# Antibody Fv edits against a DsrE family protein

The target was a DsrE family protein from Halobacteriales.

Target sequence: MQVVFHHARREEAEHVLANVENLLGDDTVAVEDVAVVANADGVRTLTARSEHAIRVRTLREDDGVRFAACRNSLRSRDIEASALADGVETVPAGVGELARLQDDGYGYVKD

Starting Fv, numbered sequentially along each chain: VH: DVQLQESGPSLVKPSQTLSLTCSVTGDSRFSKHWSWIRKFPGNRLEYMGYVYNDESLYYNPSLKSRISITRDTSKNQYYLDLNSVTTEDTATYYCANRAPRYWGQGTLVTVSA VL: DIVLTQSPATLSVTPGNSVSLSCRASQSVRNILHWYQQKSHESPRLLIKYASIRASGIPSRFRGRGRGTRFRLSINSVETEDFGMYFCQQSHSRLRTFGGGTKLEIK

In silico complex, binder last:
Amino acid sequence: MQVVFHHARREEAEHVLANVENLLGDDTVAVEDVAVVANADGVRTLTARSEHAIRVRTLREDDGVRFAACRNSLRSRDIEASALADGVETVPAGVGELARLQDDGYGYVKD
Amino acid sequence: DVQLQESGPSLVKPSQTLSLTCSVTGDSRFSKHWSWIRKFPGNRLEYMGYVYNDESLYYNPSLKSRISITRDTSKNQYYLDLNSVTTEDTATYYCANRAPRYWGQGTLVTVSA
Amino acid sequence: DIVLTQSPATLSVTPGNSVSLSCRASQSVRNILHWYQQKSHESPRLLIKYASIRASGIPSRFRGRGRGTRFRLSINSVETEDFGMYFCQQSHSRLRTFGGGTKLEIK
Repeated sequence: MQVVFHHARREEAEHVLANVENLLGDDTVAVEDVAVVANADGVRTLTARSEHAIRVRTLREDDGVRFAACRNSLRSRDIEASALADGVETVPAGVGELARLQDDGYGYVKD
Repeated sequence: DVQLQESGPSLVKPSQTLSLTCSVTGDSRFSKHWSWIRKFPGNRLEYMGYVYNDESLYYNPSLKSRISITRDTSKNQYYLDLNSVTTEDTATYYCANRAPRYWGQGTLVTVSA
Repeated sequence: DIVLTQSPATLSVTPGNSVSLSCRASQSVRNILHWYQQKSHESPRLLIKYASIRASGIPSRFRGRGRGTRFRLSINSVETEDFGMYFCQQSHSRLRTFGGGTKLEIK
């Protein structure tokens, strides 16, 4: 099973990350891949100065979770790609990546 | 599922370079974190470093001047080089994925004259 | 470096009894603390991640608790297959560190 979490609302960061962790700990689901795609204010959760930066890094490194930030959302907020936490990817548009992943068979989970 | 296997010499002389290979099978495109860990006599484990997505490297500061971790994506192999070894580098060396969810079986390397 | 101190170093237990293993961190690691088992002649196996989440296929008799600097691994009704080494490991820092281990052995 492949799952993508959409993270658009900064205030839902704790909930999104907890749901990723819960999915990874759910023995009833055979998870092969997990991605988090952030757009809008959700991109702020993926910056190096985010209060969630350590948790993002750990999920990426220890559990293989992919994090991607929408470049359009970064640009509109004057956030440079270099301000993202290490290992966070960028995509041209967050919704484009969400569409692509769902076309590849990812289940979609909103924040 | 991912399978990991270490290979390389079991005996290395002091001052030489210890070189190990991690061969990976069954890897998914989303398993991107590859690390080396060693276990000393007496069961002490030490995290040596990692390569992530061919772009990010991290080395244990205690090893930083001596360690190199590299990848060959065409062969699905990861490499450890540890320079200027001493007898204190005698350990069982493991490669690992998802730091460290999946471990290789380990290979004992003895550093001795 | 974040130092993880495990105690006791050795636990002798009769199968069927329950045990608790301790791991203490030199500074807070939040919940980013994992437990591994290494049986004789085997590679380490992940038991518990993020202090309290059992890894896939781990029996419910294994239970992790803790946050911050103090963590415990409980094994209810120890089985003969449980004997071996147990390590805690933190990922709060980029430099991951391991505890010194607790050896679980038959009494």

All structures and outcomes here were computed, and none was measured.

## Mutant 1

VH lysine 32 was changed to asparagine (CDR-H1) and VH alanine 99 to glycine (CDR-H3). The starting design had no reliable pose from which to read contacts.

Predicted binding improved, and this mutant became the reference. VH Asn32 lay against target Glu61, while VH Gly99 grazed target Asp62. Smaller residues may have let both loops settle against the target.

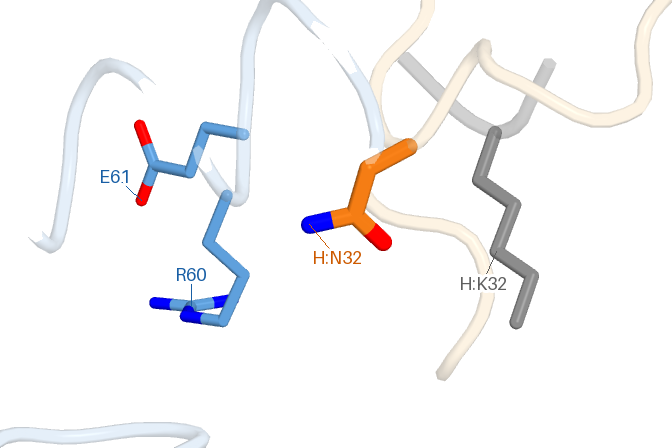
VH lysine 32 (gray) to asparagine (orange) near target Arg60 and Glu61 (blue), with the old binder superimposed on the new pose. Only one of the repeated predictions is pictured each time, with dashes for its possible hydrogen bonds; the discussion ignores those that don't recur across predictions.

## Mutant 2

In CDR-H1, VH phenylalanine 30 was changed to arginine and histidine 33 to serine. The phenylalanine had contacted target Glu32 and Asp33; the histidine had touched target Glu61 and hydrogen-bonded to Asp62.

The mutant scored far below the reference and could not be placed confidently. Serine may have been too short to replace histidine, although neither edit was tested alone.

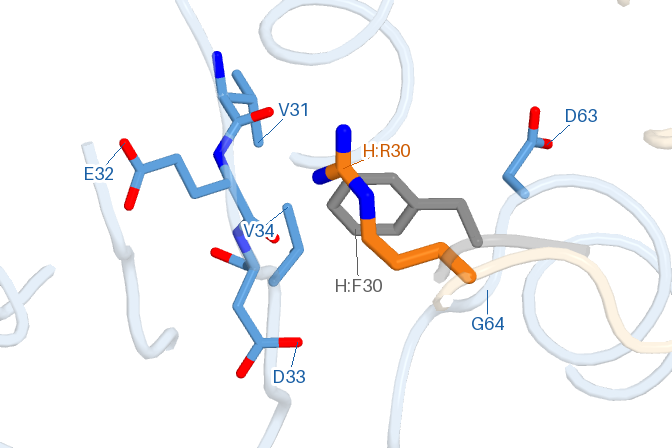
VH phenylalanine 30 to arginine, overlaid on the reference pose near target Glu32, Asp33, Asp63 and Gly64.

## Mutant 3

The VL edits were asparagine 31 to histidine, arginine 54 to aspartate and arginine 96 to serine. Asn31 had brushed target Glu21 and Arg55, and VL Arg54 had skimmed target Gly25. VL Arg96, in CDR-L3, had formed salt bridges with target Glu61 and Asp62, close to the like-charged Arg57.

Predicted binding was greatly reduced, with no dependable pose. Removing positive charge opposite an acidic patch was a plausible cause.

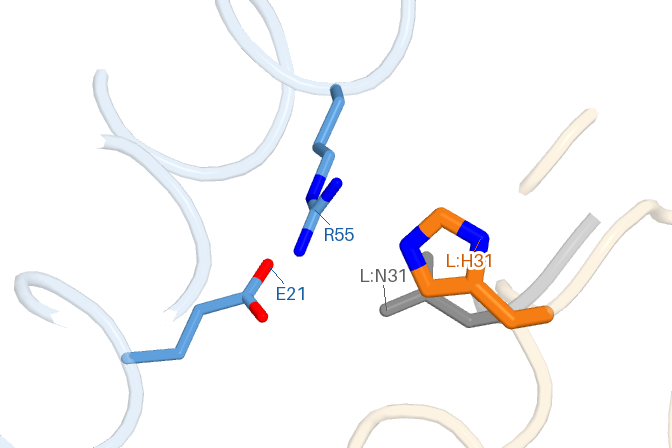
VL asparagine 31 to histidine, overlaid on the reference pose near target Glu21 and Arg55.

## Mutant 4

VH arginine 98 to histidine was combined with VL tyrosine 50 to valine (CDR-L2). The arginine had bonded to the target's Asp62 backbone and paired with Asp63. The tyrosine had rested against target Glu21, Thr58 and Leu59 and hydrogen-bonded to Asp63.

This pair scored far below the reference, leaving the pose uncertain. Valine lacks both ring and hydroxyl, which probably contributed.

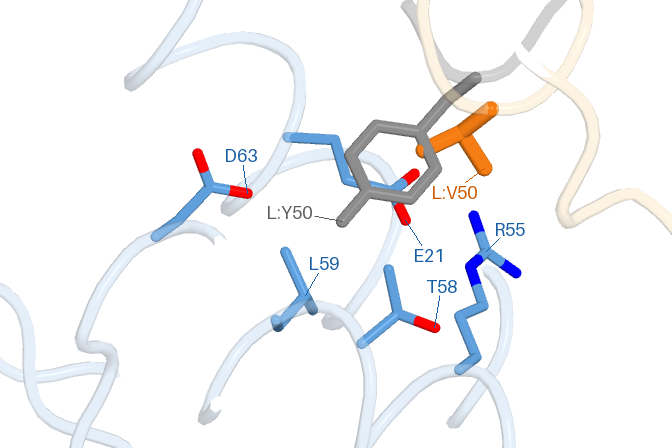
VL tyrosine 50 to valine, with target Glu21, Thr58, Leu59 and Asp63.

## Mutant 5

In VL, lysine 49 was changed to asparagine, tyrosine 50 to glutamine and serine 93 to proline. The framework lysine had formed a salt bridge with target Asp63, also the tyrosine's hydrogen-bond partner. The serine had just reached target Arg57.

A large reduction in predicted binding followed, and no reliable pose emerged. The lost charge, the lost ring or proline's backbone constraint could each have been responsible.

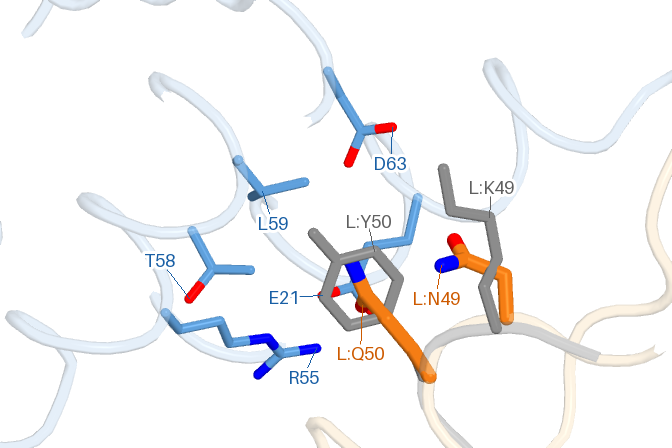
VL tyrosine 50 to glutamine and lysine 49 to asparagine, overlaid on the reference pose near target Glu21, Thr58, Leu59 and Asp63.

## Mutant 6

VL isoleucine 32, a CDR-L1 residue touching target Ile54 and Thr58, was changed to leucine.

Predicted binding improved greatly, and the edit was carried forward. Leucine kept both contacts and added target Arg55, suggesting that branching farther from the backbone fitted this helix better. VH Arg101 also gained a salt bridge to target Asp63, while VL Lys49 switched from that residue to target Asp62.

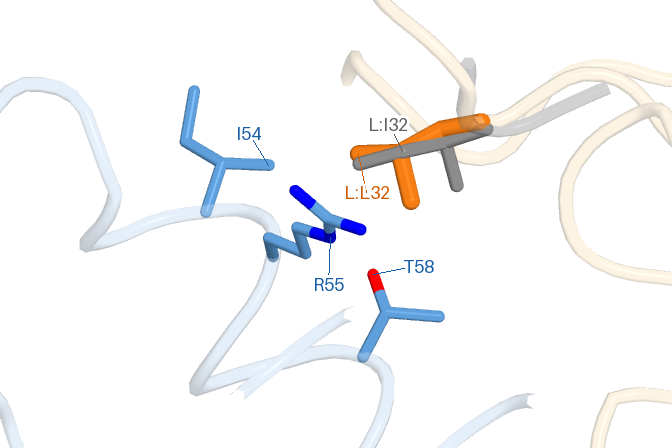
VL isoleucine 32 to leucine, with target Ile54, Arg55 and Thr58.

## Mutant 7

VH glycine 99 was changed to arginine and VL arginine 30 to lysine. They had made only glancing contact with target Asp62 and Glu51, respectively.

The mutant scored far below the reference and lacked a trustworthy pose. Those faint contacts did not explain the loss, though arginine may have crowded CDR-H3.

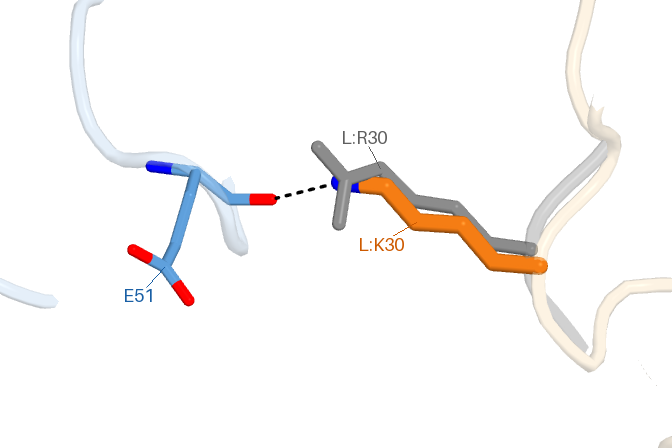
VL arginine 30 to lysine, with target Glu51.

## Mutant 8

VH phenylalanine 30 to arginine was paired with VL histidine 92 to tyrosine (CDR-L3). The phenylalanine had only skimmed target Glu32, Asp33, Glu61 and Gly64; the histidine had contacted target Ile54.

This mutant scored above the reference and replaced it. VH Arg30 hydrogen-bonded to the target's Asp63 backbone. VL Tyr92 stayed against target Ile54 and bonded through its own backbone to target Arg57, while VL Arg94 gained a salt bridge to target Asp86. Either edit could have helped, and the tolerance of arginine pointed toward serine as the problem in mutant 2.

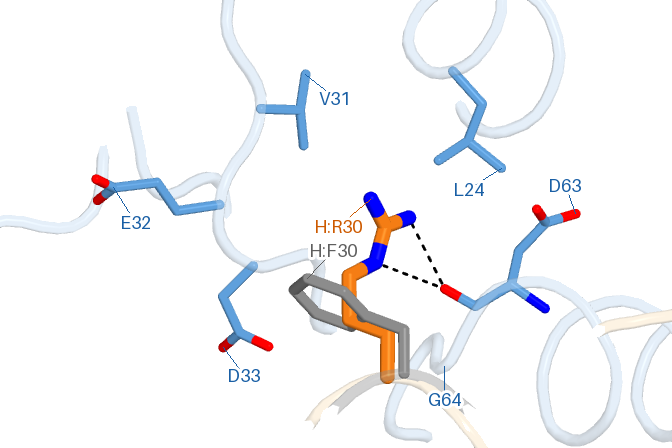
VH phenylalanine 30 to arginine, with target Glu32, Asp33, Asp63 and Gly64.

## Mutant 9

The VH edits were histidine 33 to serine and leucine 57 to alanine (CDR-H2). The histidine had engaged target Glu61 and Asp62, whereas the leucine had no consistent contact.

Predicted binding was sharply reduced, and the pose became uncertain. Together with mutant 2, this suggested that serine could not supply histidine's packing and hydrogen bonding.

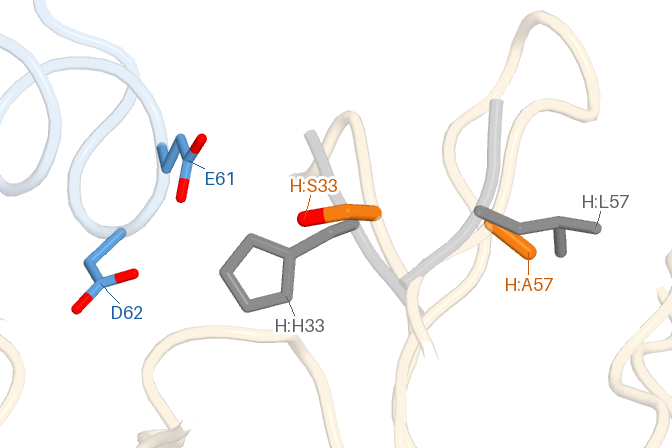
VH histidine 33 to serine and leucine 57 to alanine, overlaid on the reference pose with target Glu61 and Asp62.

## Mutant 10

VH arginine 30 was changed to tyrosine, VH arginine 98 to histidine and VL histidine 34 to asparagine. Both arginines had bonded to the target backbone, and VH Arg98 had also paired with target Asp63. VL His34 had no persistent contact.

The combination scored far below the reference. VH Tyr30 and His98 merely rested against target Gly64 and Asp62, respectively. VH Asn32 lost its bond to the target's Arg60 backbone, and VH Arg101 its salt bridge. This broad loss of polar contacts probably mattered more than any single bond.

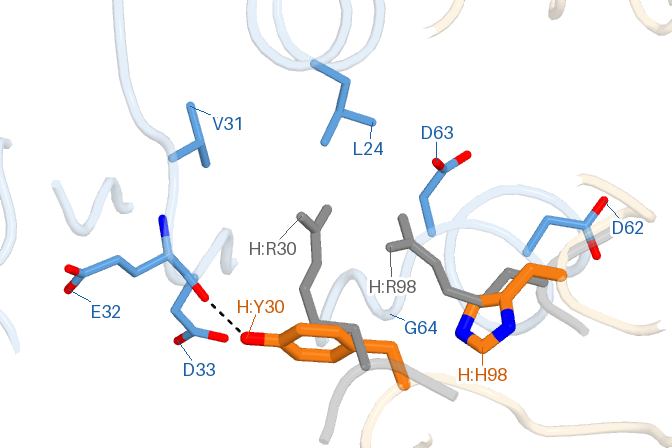
VH arginine 30 to tyrosine and arginine 98 to histidine, with target Glu32, Asp62, Asp63 and Gly64.

## Mutant 11

VL tyrosine 50, still against target Glu21, Thr58 and Leu59 and bonded to Asp63, was changed to tryptophan.

Predicted binding was reduced. Tryptophan touched target Glu21, Leu24, Leu59 and Asp63 but made no hydrogen bond. Although VL Lys49 regained its bridge to target Asp63, VL Leu32 lost target Arg55, and VL Ser91 lost a bond to target Thr58. The larger ring apparently disturbed the neighbouring fit.

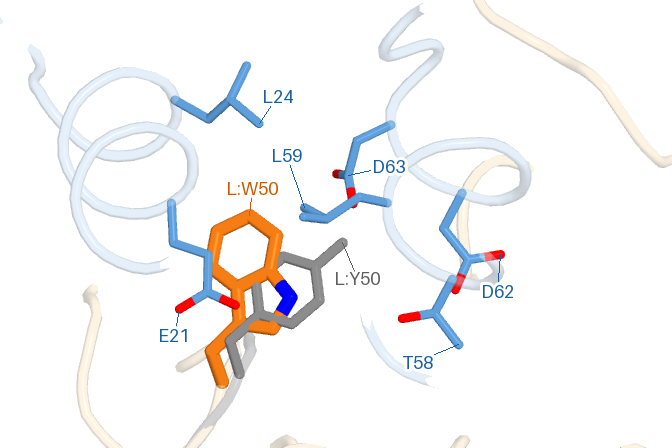
VL tyrosine 50 to tryptophan, with target Glu21, Leu24, Thr58, Leu59 and Asp63.

## Mutant 12

In VH, serine 28 was changed to threonine, tyrosine 52 to leucine and arginine 98 to glycine. The serine had no stable contact, the CDR-H2 tyrosine had hydrogen-bonded to target Glu61, and the arginine had engaged target Asp62 and Asp63.

Predicted binding improved, making this the reference. VH Leu52 lay against target Glu61, VH Gly98 grazed target Asp62, and VH Thr28 stayed clear. VH Arg30 and His33 gained backbone-to-backbone bonds with target Gly64 and Glu61, respectively, although His33 lost its bond to target Asp62. Closer seating of CDR-H1 may have outweighed the lost side-chain bonds.

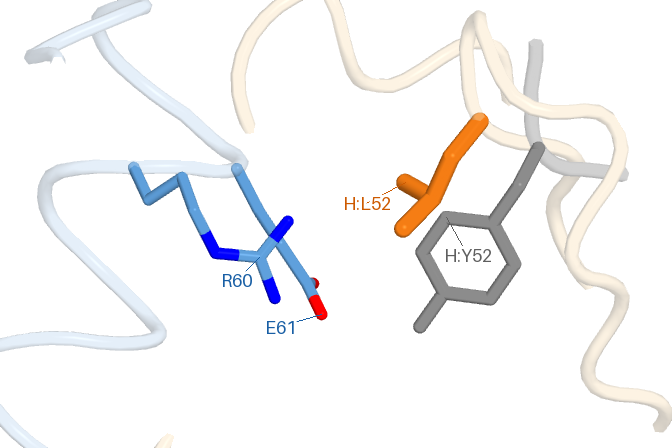
VH tyrosine 52 to leucine, with target Arg60 and Glu61.

## Mutant 13

VH glycine 98 to tyrosine accompanied VL arginine 96 to lysine. The glycine had brushed target Asp62, and the arginine had bridged target Glu61 and Asp62.

The mutant scored below the reference. VH Tyr98 contacted target Asp63, VL Lys96 paired only with target Asp62, and the recently gained CDR-H1 backbone bonds disappeared. Lysine may have spanned the acids less well than arginine's broad guanidinium group, or tyrosine may have displaced CDR-H1.

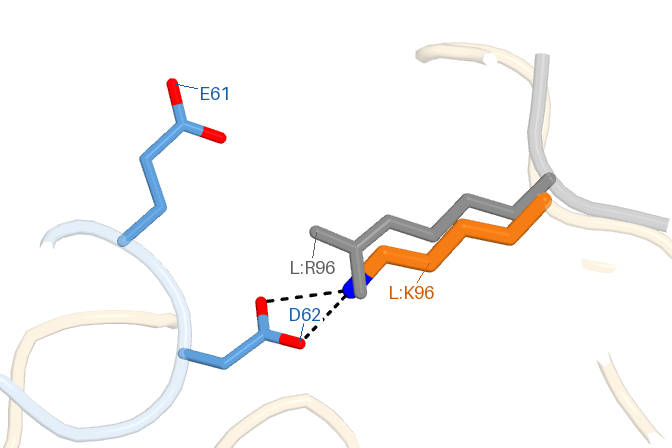
VL arginine 96 to lysine, with target Glu61 and Asp62.

## Mutant 14

VL tyrosine 50 and arginine 96 were each changed to histidine. Together they had contacted target Glu21, Thr58, Leu59 and Glu61 through Asp63.

Predicted binding fell far below that of the reference. VL His50 kept only target Glu21, and VL His96 scarcely reached target Asp62. Shorter and mostly uncharged, histidine seemed a poor partner for the acids from these positions.

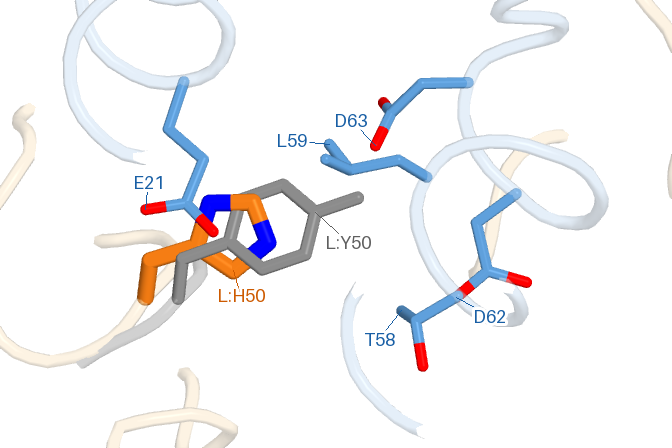
VL tyrosine 50 to histidine, with target Glu21, Thr58, Leu59 and Asp63.

## Mutant 15

The edits were VH histidine 33 to tyrosine, VL isoleucine 53 to leucine and VL arginine 94 to lysine. On the target, the histidine had hydrogen-bonded to Glu61, the isoleucine had touched Glu21 and Asn22, and the arginine had lain against Arg57.

The mutant scored far below the reference. VH Tyr33 touched target Glu61 without hydrogen bonds, VL Leu53 lost target Asn22, and VL Lys94 only grazed target Arg57 and Asp86. Losing histidine's bonds probably contributed, though that edit was not isolated.

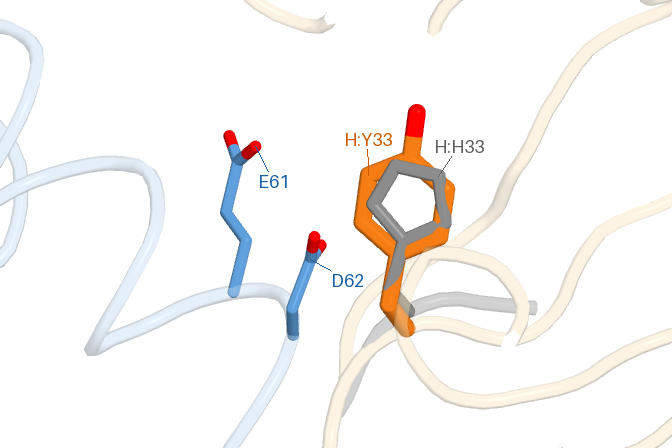
VH histidine 33 to tyrosine, with target Glu61 and Asp62.

## Final design and target preferences

Mutant 12 was the best design, scoring far above the start and retaining the edits of mutants 1, 6 and 8.

Final Fv: VH: DVQLQESGPSLVKPSQTLSLTCSVTGDTRRSNHWSWIRKFPGNRLEYMGYVLNDESLYYNPSLKSRISITRDTSKNQYYLDLNSVTTEDTATYYCANGGPRYWGQGTLVTVSA VL: DIVLTQSPATLSVTPGNSVSLSCRASQSVRNLLHWYQQKSHESPRLLIKYASIRASGIPSRFRGRGRGTRFRLSINSVETEDFGMYFCQQSYSRLRTFGGGTKLEIK

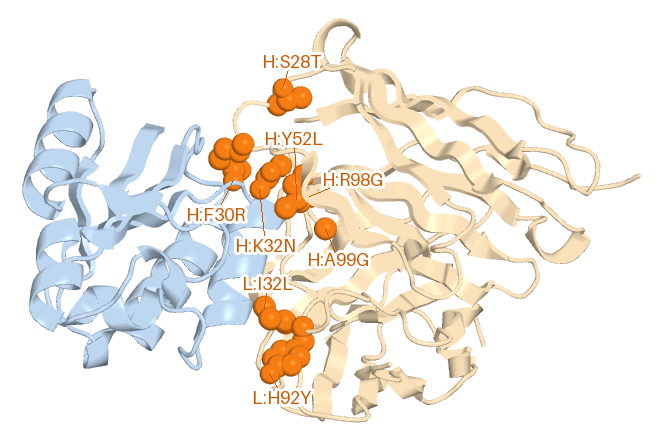
The final complex, with the target pale blue, the binder pale orange and side chains differing from the start as orange spheres.

The predictions favored positive charges and hydrogen bonds around the target's acidic helix end, Glu61 through Asp63. VL Arg96, VL Lys49 and VH Arg101 supplied salt bridges, while VH Arg30, Asn32 and His33 bonded to the target backbone. Along the same helix, single edits supported leucine over isoleucine at VL 32 and tyrosine over tryptophan at VL 50.

Combined edits suggested, less directly, keeping glycine at VH 98 and 99, so extra positive charge was not always useful. The predictions disfavored every mutant that replaced VH His33, VL Tyr50 or VL Arg96, even with a chemically similar side chain.